# Antibody Fv design against Cas2

The target is the bacterial CRISPR-associated endoribonuclease Cas2.

Target sequence: MYFVVSYDISDDKRRTKIHNTLKSYGQRVQYSVFECDLTDTQYAKLRGRLSKLIKPDTDSIRFYFLCACCRGKVERIGGELPRDNTIFFV

Starting Fv, numbered sequentially along each chain: VH: QVQLVESGPALVKPTQTLTLTCSFSGFSFTNSGAMVSWIRQPPGKALEWLALIWASDIKDYSSSLKTRLTISKDTSKSQVVLTMTNMDPVDTATYYCARDDGVEYSIDDYLELWGRGTLVTVSS VL: QPVLTQPPSASGTPGQRVTISCSGSSSNIGDNDISWYQQVPGTAPKLLIYGDDERPSGVPDRFSGSKSATSASLAISGLQSEDEADYYCAALKLTIIEYWVFGGGTKLTVL

This is the structural model for those sequences.
């Protein structure tokens, strides 16, 4: 499954831990936005971990699932992220 | 009282399958952030993590042992079970179960509660 | 090399302050919360420090923890004979496969 995950976390320590968790599951595309391509089992793990980390009354995380046809239509303006050996624009 | 108790001790022959049960009391394994791990310690040696299971039934295994390990839970019996196949004398160790309960006031992970351990001896 | 490296032994006299180090990469130390466990010989490990520097209820304040990007430390002030034990640092790695990593352990001797 392919999705964009965006988070709004009020506490600096919680935000850092959520960021570090998401680094293992996907690629950061903005400060609080990741793109992930996961199996159902990997997604369940991510949901479980993120649910443990958030404080629901002050924090939010949103998942936007994209079908295969919509993956290639993602567009961006500005910004480049460091990469090892991959193309920035996908 | 909140506790974990491992089954055993056990004496196992090489190539046999070990089955260990972690019985818990004084808590239910229903907190979505809760996990139970199995850890072993060969005599005089360091702690080695084997596997974990979440209350949600998500499982992870040591990469070096994953083909030999199966972890499961039986919520109705308040148990977590570890199965390890093809036992060898080098697997002789004390085996512990330990809980990471995901306390709501802390986002940190730690093994707050340990069983007393069970000796597993593998000899011919 | 072990992922988390501890000195194999440490020693001190009663009343002294002793530190035990736990070294590793920034991905193993700085990015993770470190917990410390005390194991008296013949017994199960017991949680001593969590979240790098927090003490659970019942642990004396003479035990303290600290962390940098590549090292964590357990400090024991006012050393007592009952502190003679093995000490382990540990971290839960929060990758897609979550797993615990333990240091090799440090045997503390009280002289």
């Amino acid at each position: 499954m392919y999705f964009v995950v965006s988070y709004d976390i009020s506490d600096d320590k919680r935000r850092t831990k959520i960021h570090n968790t998401l680094k293992s599951y996907g690629q950061r595309v903005q400060y609080s936005v990741f793109e992930c391509d996961l199996t159902d089992t990997q997604y369940a793990k991510l949901r479980g971990r993120l649910s443990k980390l958030i404080k629901p009354d002050t924090d939010s995380i949103r998942f936007y699932f994209l079908c295969a046809c919509c993956r290639g239509k993602v567009e961006r303006i500005g910004g480049e992220l460091p990469r090892d050996n991959t193309i920035f624009f996908v | 009282q909140v506790q974990l108790v491992e089954s055993g001790p056990a004496l196992v022959k090489p190539t046999q399958t070990l089955t260990l049960t972690c019985s818990f009391s004084g808590f239910s394994f229903t907190n979505s952030g809760a996990m139970v791990s199995w850890i072993r310690q060969p005599p005089g040696k360091a702690l080695e993590w084997l596997a974990l299971i979440w209350a949600s039934d998500i499982k992870d295994y040591s990469s070096s042992l994953k083909t030999r390990l199966t972890i499961s839970k039986d919520t109705s019996k308040s148990q977590v079970v570890l199965t390890m196949t093809n036992m060898d004398p080098v697997d002789t160790a004390t085996y512990y179960c330990a809980r990471d309960d995901g306390v709501e006031y802390s986002i940190d992970d730690y093994l707050e509660l340990w069983g007393r351990g069970t000796l597993v001896t593998v000899s011919s | 090399q072990p992922v988390l490296t501890q000195p194999p032994s440490a020693s001190g006299t009663p009343g002294q302050r002793v530190t035990i180090s736990c070294s590793g990469s920034s991905s193993n130390i700085g990015d993770n919360d470190i917990s410390w466990y005390q194991q008296v010989p013949g017994t199960a490990p017991k949680l001593l420090i969590y979240g790098d520097d927090e003490r659970p209820s019942g642990v004396p304040d003479r035990f303290s923890g600290s962390k940098s990007a590549t090292s964590a430390s357990l400090a024991i002030s006012g050393l007592q004979s009952e502190d003679e034990a093995d000490y382990y640092c540990a971290a839960l790695k929060l990758t897609i496969i979550e797993y615990w990593v333990f240091g090799g352990g440090t045997k503390l001797t009280v002289l």

All structures and binding effects described here are predicted by computation, not measured in the laboratory.

Candidate 1. Changing heavy-chain tyrosine 105 to glycine, in CDR-H3, leaves predicted affinity about the same. Neither residue holds a steady contact with the target, which may explain why the ring is dispensable. Elsewhere, light-chain Asp31 gains a salt bridge to target Lys23. The starting design remains the current lead.

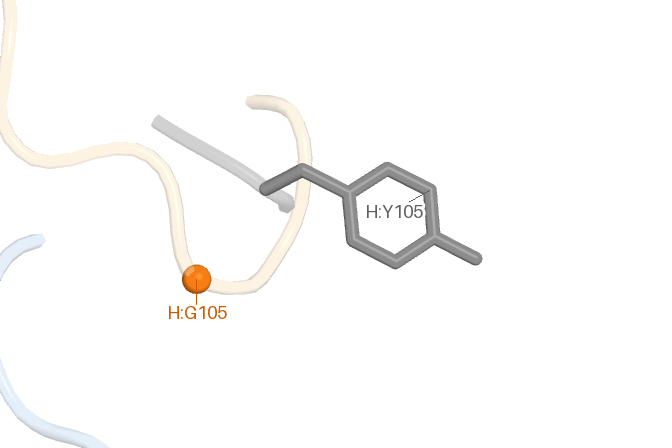
Heavy-chain tyrosine 105 to glycine, with the old side chain in gray and the new in orange; target residues, otherwise blue, are too distant to appear. Throughout, dashed lines are the polar contacts of just the one model drawn; the text counts only contacts that most of the models share.

Candidate 2. Changing light-chain leucine 94 to glutamate, in CDR-L3, gives a large predicted loss. The leucine rests against target Arg49. The glutamate keeps that contact and adds salt bridges to target Lys17 and Arg49 and a hydrogen bond to Thr21. These contacts do not explain the loss, though stripping water from a carboxylate may cost more here than the new pairings return. The change is dropped.

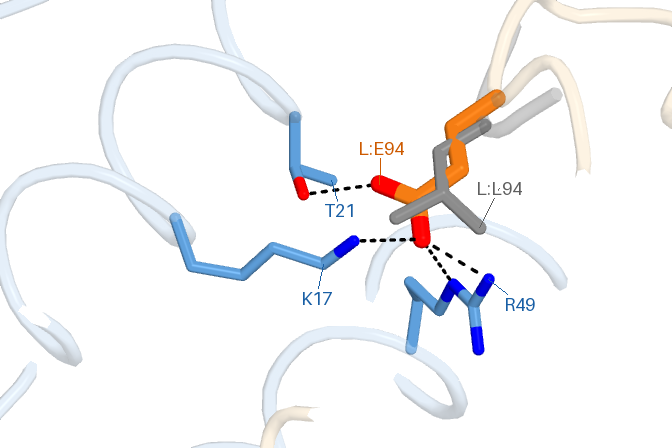
Light-chain leucine 94 to glutamate, with target Lys17, Thr21 and Arg49.

Candidate 3. This candidate changes heavy-chain isoleucine 107 to methionine, light-chain aspartate 31 to tyrosine and light-chain leucine 94 to glutamate, and computed binding goes down. In CDR-H3, the methionine keeps the isoleucine's contacts with target Arg14, Lys17 and Leu53 and also reaches Lys13. In CDR-L1, the aspartate only grazes target Asn20 and Lys23, and the tyrosine finds no steady partner. The glutamate again pairs with target Arg49. Given candidate 2, it is the likeliest cause of the loss, which is smaller this time. None of the changes is kept.

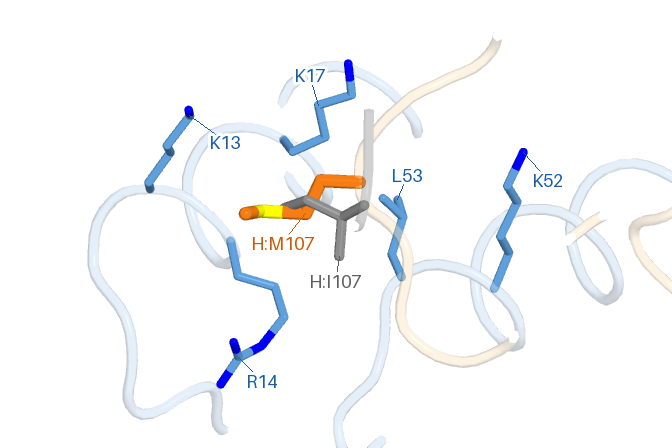
Heavy-chain isoleucine 107 to methionine, with target Lys13, Arg14, Lys17, Lys52 and Leu53.

Candidate 4. Heavy-chain glycine 33 to asparagine, heavy-chain aspartate 60 to asparagine and light-chain leucine 92 to arginine are together predicted to be severely damaging. In the current lead, the glycine backbone hydrogen-bonds to target Lys52, the aspartate pairs with Lys45, and the leucine lightly brushes Arg49. The new complex cannot be modelled reliably, so its contacts are unknown. Removing an acid and adding a base plausibly suits this positively charged surface poorly. The current lead stands.

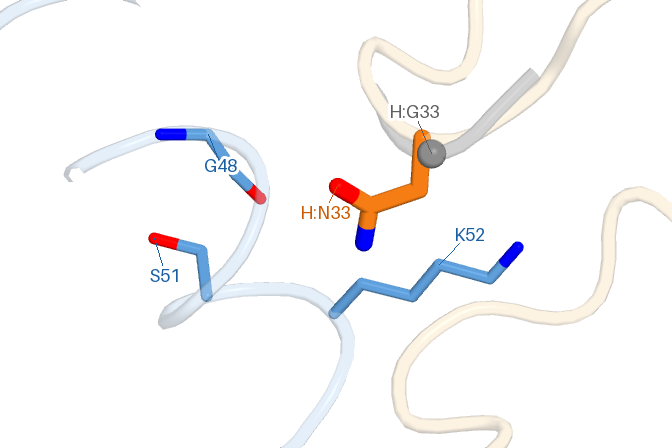
Heavy-chain glycine 33 to asparagine, with target Gly48, Ser51 and Lys52.

Candidate 5. Heavy-chain glutamate 104 to glutamine, in CDR-H3, is predicted to be tolerated, with no clear gain. The glutamate has no stable partner, so neutralizing it breaks no salt bridge to the target, and the glutamine only just reaches target Lys52. Heavy-chain Tyr105 and Ser106 gain backbone hydrogen bonds with that lysine, and light-chain Asp33 gains a salt bridge to target Lys13, without evident benefit. The change is not carried forward.

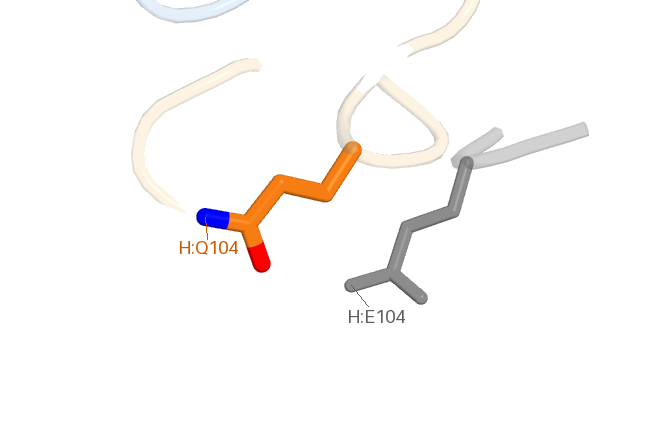
Heavy-chain glutamate 104 to glutamine, with no target residue near enough to draw.

Candidate 6. With heavy-chain tryptophan 54 changed to aspartate, in CDR-H2, the modelled interaction gets weaker. The indole lies against target Gly48 and Arg49, whereas the aspartate forms a salt bridge to Lys52. Two existing bridges disappear, from heavy-chain Asp100 to target Lys52 and from heavy-chain Asp109 to target Arg49. A glycine leaves a helix surface open to a broad ring, and another acid probably cannot replace that fit. The tryptophan stays.

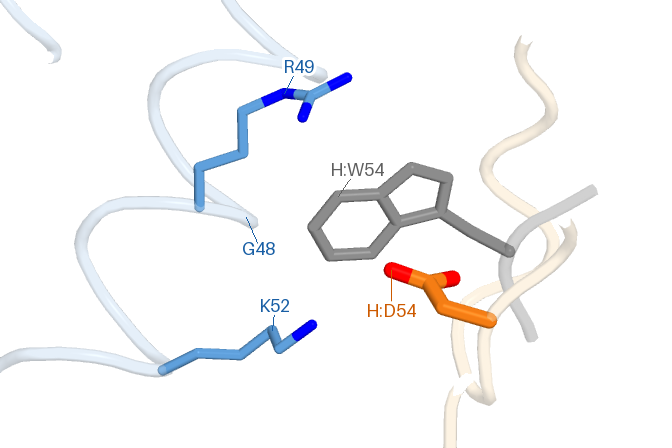
Heavy-chain tryptophan 54 to aspartate, with target Gly48, Arg49 and Lys52.

Candidate 7. The changes are heavy-chain tryptophan 54 to tyrosine, heavy-chain isoleucine 107 to tryptophan and light-chain isoleucine 96 to tyrosine. Predicted affinity decreases sharply. Heavy-chain Tyr54 hydrogen-bonds to target Arg49 instead of covering Gly48 and Arg49. Heavy-chain Trp107 still meets target Arg14 and Lys17 but loses Leu53, while light-chain Tyr96 keeps target Tyr25, Gln42 and Lys45 but loses Ser24. All three sites give up some packing, so no one change can be blamed, and all are discarded.

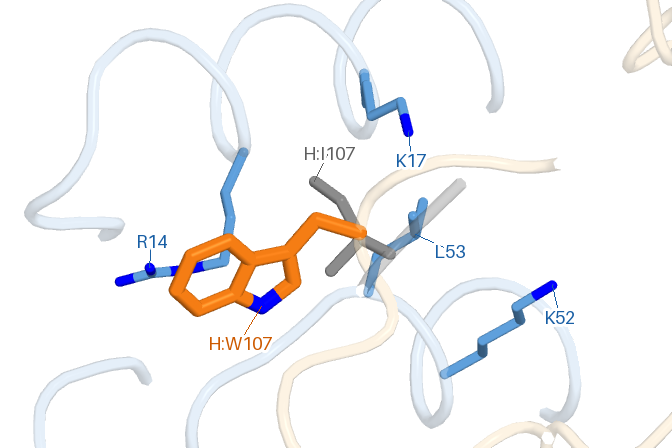
Heavy-chain isoleucine 107 to tryptophan, with target Arg14, Lys17, Lys52 and Leu53.

Candidate 8. Changing heavy-chain isoleucine 107 to threonine leaves computed binding roughly level. The threonine retains the packing against target Arg14 and the backbone hydrogen bond with Lys17, but no longer reaches Leu53. It is branched like isoleucine, and that shape appears sufficient despite being smaller and more polar. The current lead is unchanged.

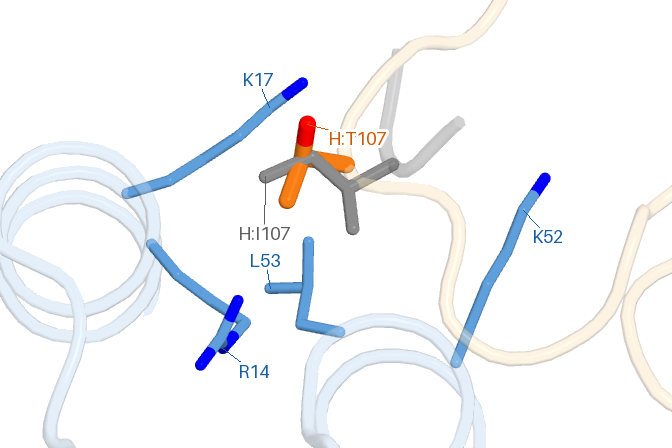
Heavy-chain isoleucine 107 to threonine, with target Arg14, Lys17, Lys52 and Leu53.

Candidate 9. Heavy-chain aspartate 60 to serine, in CDR-H2, brings a predicted loss. The aspartate forms a salt bridge with target Lys45, while the short, neutral serine makes no lasting contact. Heavy-chain Trp54 also loses its packing on target Gly48 and Arg49, as does light-chain Leu94 on that arginine. This suggests that the bridge helps seat other parts of the interface. The aspartate is retained.

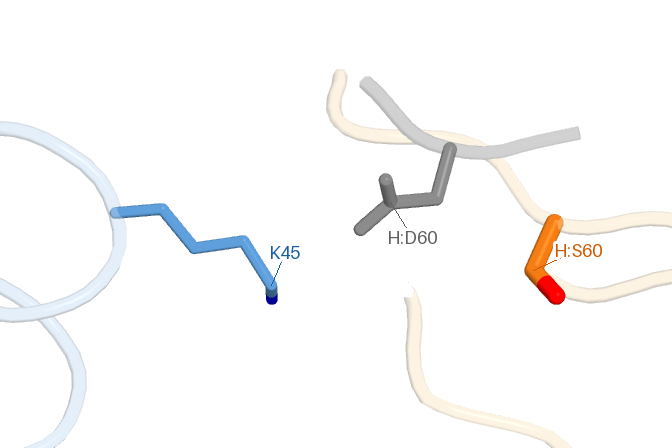
Heavy-chain aspartate 60 to serine, with target Lys45.

Candidate 10. With heavy-chain glycine 33 changed to phenylalanine, in CDR-H1, predicted affinity increases. The glycine offers only a backbone hydrogen bond to target Lys52, whereas the ring lies against Ser51 and Lys52. Heavy-chain Tyr105 gains a backbone hydrogen bond with that lysine, and heavy-chain Asp100 loses its salt bridge to it. Lysine has a long hydrocarbon stem, and added nonpolar contact there is a plausible source of the gain. This candidate becomes the current lead.

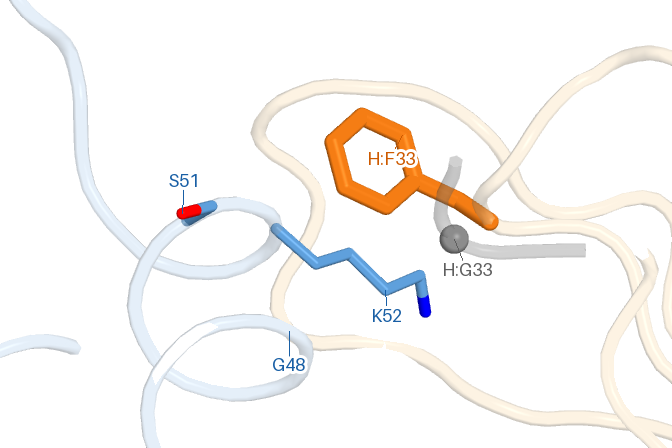
Heavy-chain glycine 33 to phenylalanine, with target Gly48, Ser51 and Lys52.

Candidate 11. Heavy-chain glutamate 104 to glutamine, now on the lead carrying heavy-chain Phe33, makes no clear difference to the modelled interaction. Both side chains only skim target Lys52. As in candidate 5, this charge seems to matter little by itself, and the change is not adopted.

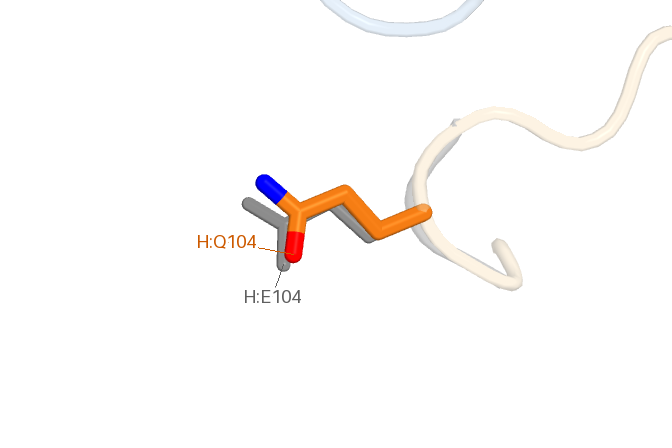
Heavy-chain glutamate 104 to glutamine, with no target residue within drawing range.

Candidate 12. Combining heavy-chain isoleucine 58 to threonine, heavy-chain aspartate 109 to alanine and light-chain threonine 95 to serine produces a large predicted loss. In the current lead, the isoleucine leans on target Lys45, the aspartate bridges Arg49 and Lys52, and the threonine touches Ser24. No dependable binding arrangement emerges for the candidate. Losing the double salt bridge is a reasonable suspect, but it is not tested alone. The set is rejected.

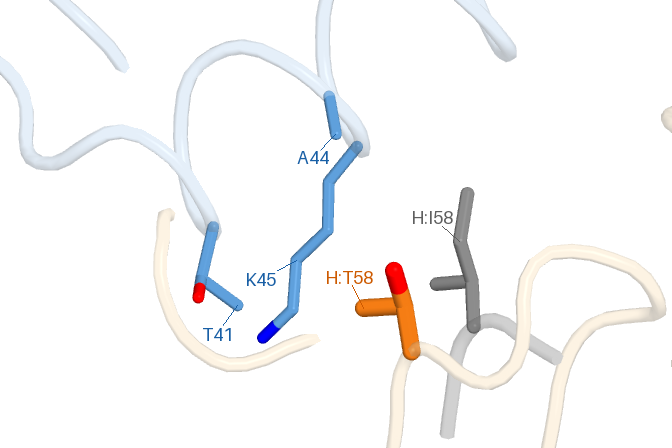
Heavy-chain isoleucine 58 to threonine, with target Thr41, Ala44 and Lys45.

Candidate 13. Three heavy-chain changes, glutamate 104 to glutamine, tyrosine 105 to glycine and isoleucine 107 to threonine, are together predicted to be advantageous. Heavy-chain Gln104, replacing a marginal contact, hydrogen-bonds to the backbone of target Ser51 and rests on Pro56. Heavy-chain Gly105 gives up the tyrosine's packing on target Ile54, Lys55 and Pro56, but keeps the backbone hydrogen bond with Lys52 and adds one with Ile54. Heavy-chain Thr107 holds target Lys13, Arg14 and Lys17 while releasing Leu53. Each change is neutral alone, although the glycine and threonine are tested singly only without heavy-chain Phe33. The gain therefore seems to depend on context, perhaps because a more flexible CDR-H3 settles closer to the target backbone. All three join the current lead.

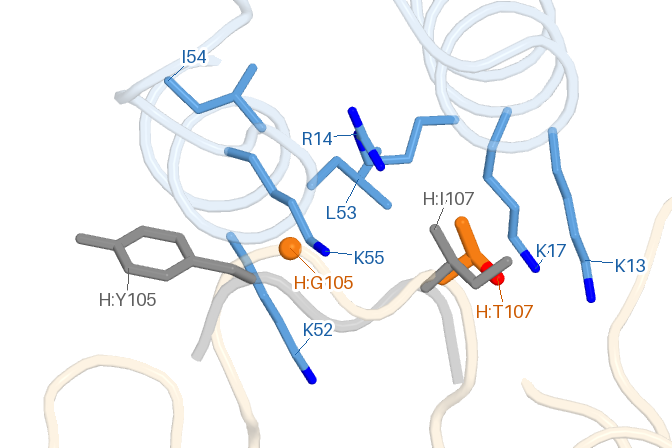
Heavy-chain isoleucine 107 to threonine and tyrosine 105 to glycine, with target Lys13, Arg14, Lys17 and Lys52 through Lys55.

Candidate 14. This candidate changes heavy-chain methionine 35 to phenylalanine, heavy-chain tryptophan 54 to arginine and light-chain glutamate 98 to proline. Computed binding goes down steeply. In the current lead, the methionine hardly reaches target Arg49 and Lys52, the tryptophan covers both along with Gly48, and the glutamate pairs with Arg49. The new complex is too uncertain to assign contacts. Adding a positive charge near these basic residues while removing an acid is probably unfavorable, and proline may distort CDR-L3, but the effects cannot be separated. Nothing is carried forward.

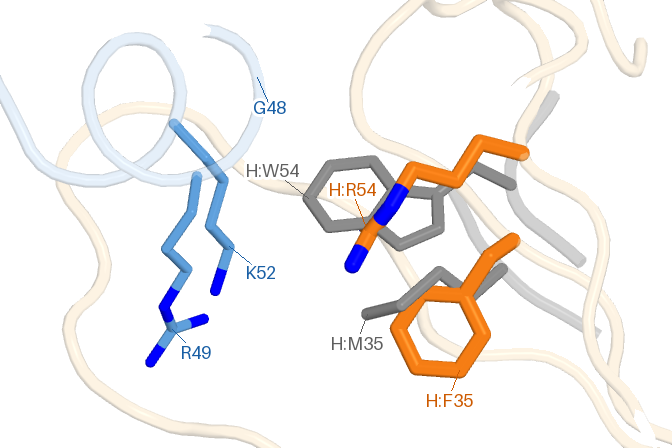
Heavy-chain tryptophan 54 to arginine and methionine 35 to phenylalanine, with target Gly48, Arg49 and Lys52.

Candidate 15. With heavy-chain glycine 105 to valine, light-chain leucine 94 to tyrosine and light-chain threonine 95 to valine, the modelled interaction gets much weaker. Heavy-chain Val105 touches target Lys55 but loses the backbone hydrogen bond with Ile54, and heavy-chain Gln104 leaves target Pro56. Light-chain Tyr94 keeps the leucine's packing on target Lys17 and Arg49, adding contact with Thr21 and a hydrogen bond to Lys17. Light-chain position 95 stays at the fringe of target Ser24 and Tyr25. A stiffer CDR-H3 or crowding by the tyrosine could be responsible. The current lead is kept.

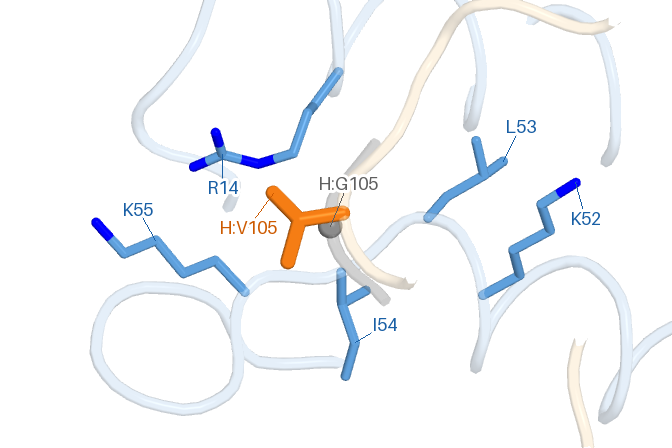
Heavy-chain glycine 105 to valine, with target Arg14 and Lys52 through Lys55.

The best design overall is candidate 13, which carries heavy-chain Phe33, Gln104, Gly105 and Thr107. It shows a large predicted gain over the start, and its interface is modelled with confidence.

Final Fv: VH: QVQLVESGPALVKPTQTLTLTCSFSGFSFTNSFAMVSWIRQPPGKALEWLALIWASDIKDYSSSLKTRLTISKDTSKSQVVLTMTNMDPVDTATYYCARDDGVQGSTDDYLELWGRGTLVTVSS VL: QPVLTQPPSASGTPGQRVTISCSGSSSNIGDNDISWYQQVPGTAPKLLIYGDDERPSGVPDRFSGSKSATSASLAISGLQSEDEADYYCAALKLTIIEYWVFGGGTKLTVL

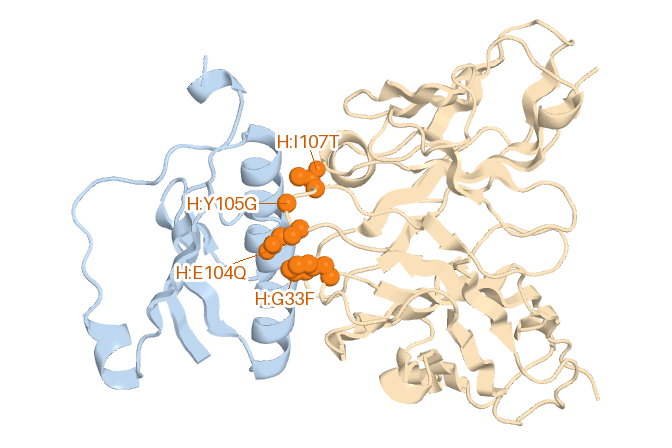
The final complex, with the target in pale blue, the Fv in pale orange and side chains that differ from the start as orange spheres.

On this largely helical, basic face of Cas2, the predictions favor acids at particular sites. Heavy-chain Asp60 pairs with target Lys45, heavy-chain Asp100 with target Lys52, and heavy-chain Asp109 with target Arg49 and Lys52. Light-chain Asp33 meets target Lys13 and Lys17, and light-chain Glu98 meets target Arg49. Of these acids, only heavy-chain Asp60 is tested by a single change.

Between the charges, the predictions favor nonpolar packing: aromatic rings at heavy-chain 33 and 54 against the target helix from Gly48 to Lys52, and aliphatic side chains at light-chain 94 and, less certainly, light-chain 96 and heavy-chain 58. In CDR-H3 they favor glutamine 104, glycine 105 and a compact threonine 107 as a set, with the first two bonding to the target backbone between Ser51 and Ile54.

The predictions argue against swapping packing residues for acids at heavy-chain 54 or light-chain 94, even when new salt bridges form. On the weaker evidence of combined changes, they also disfavor adding arginine near target Arg49 or placing bulky rings at heavy-chain 107 and light-chain 94 or 96.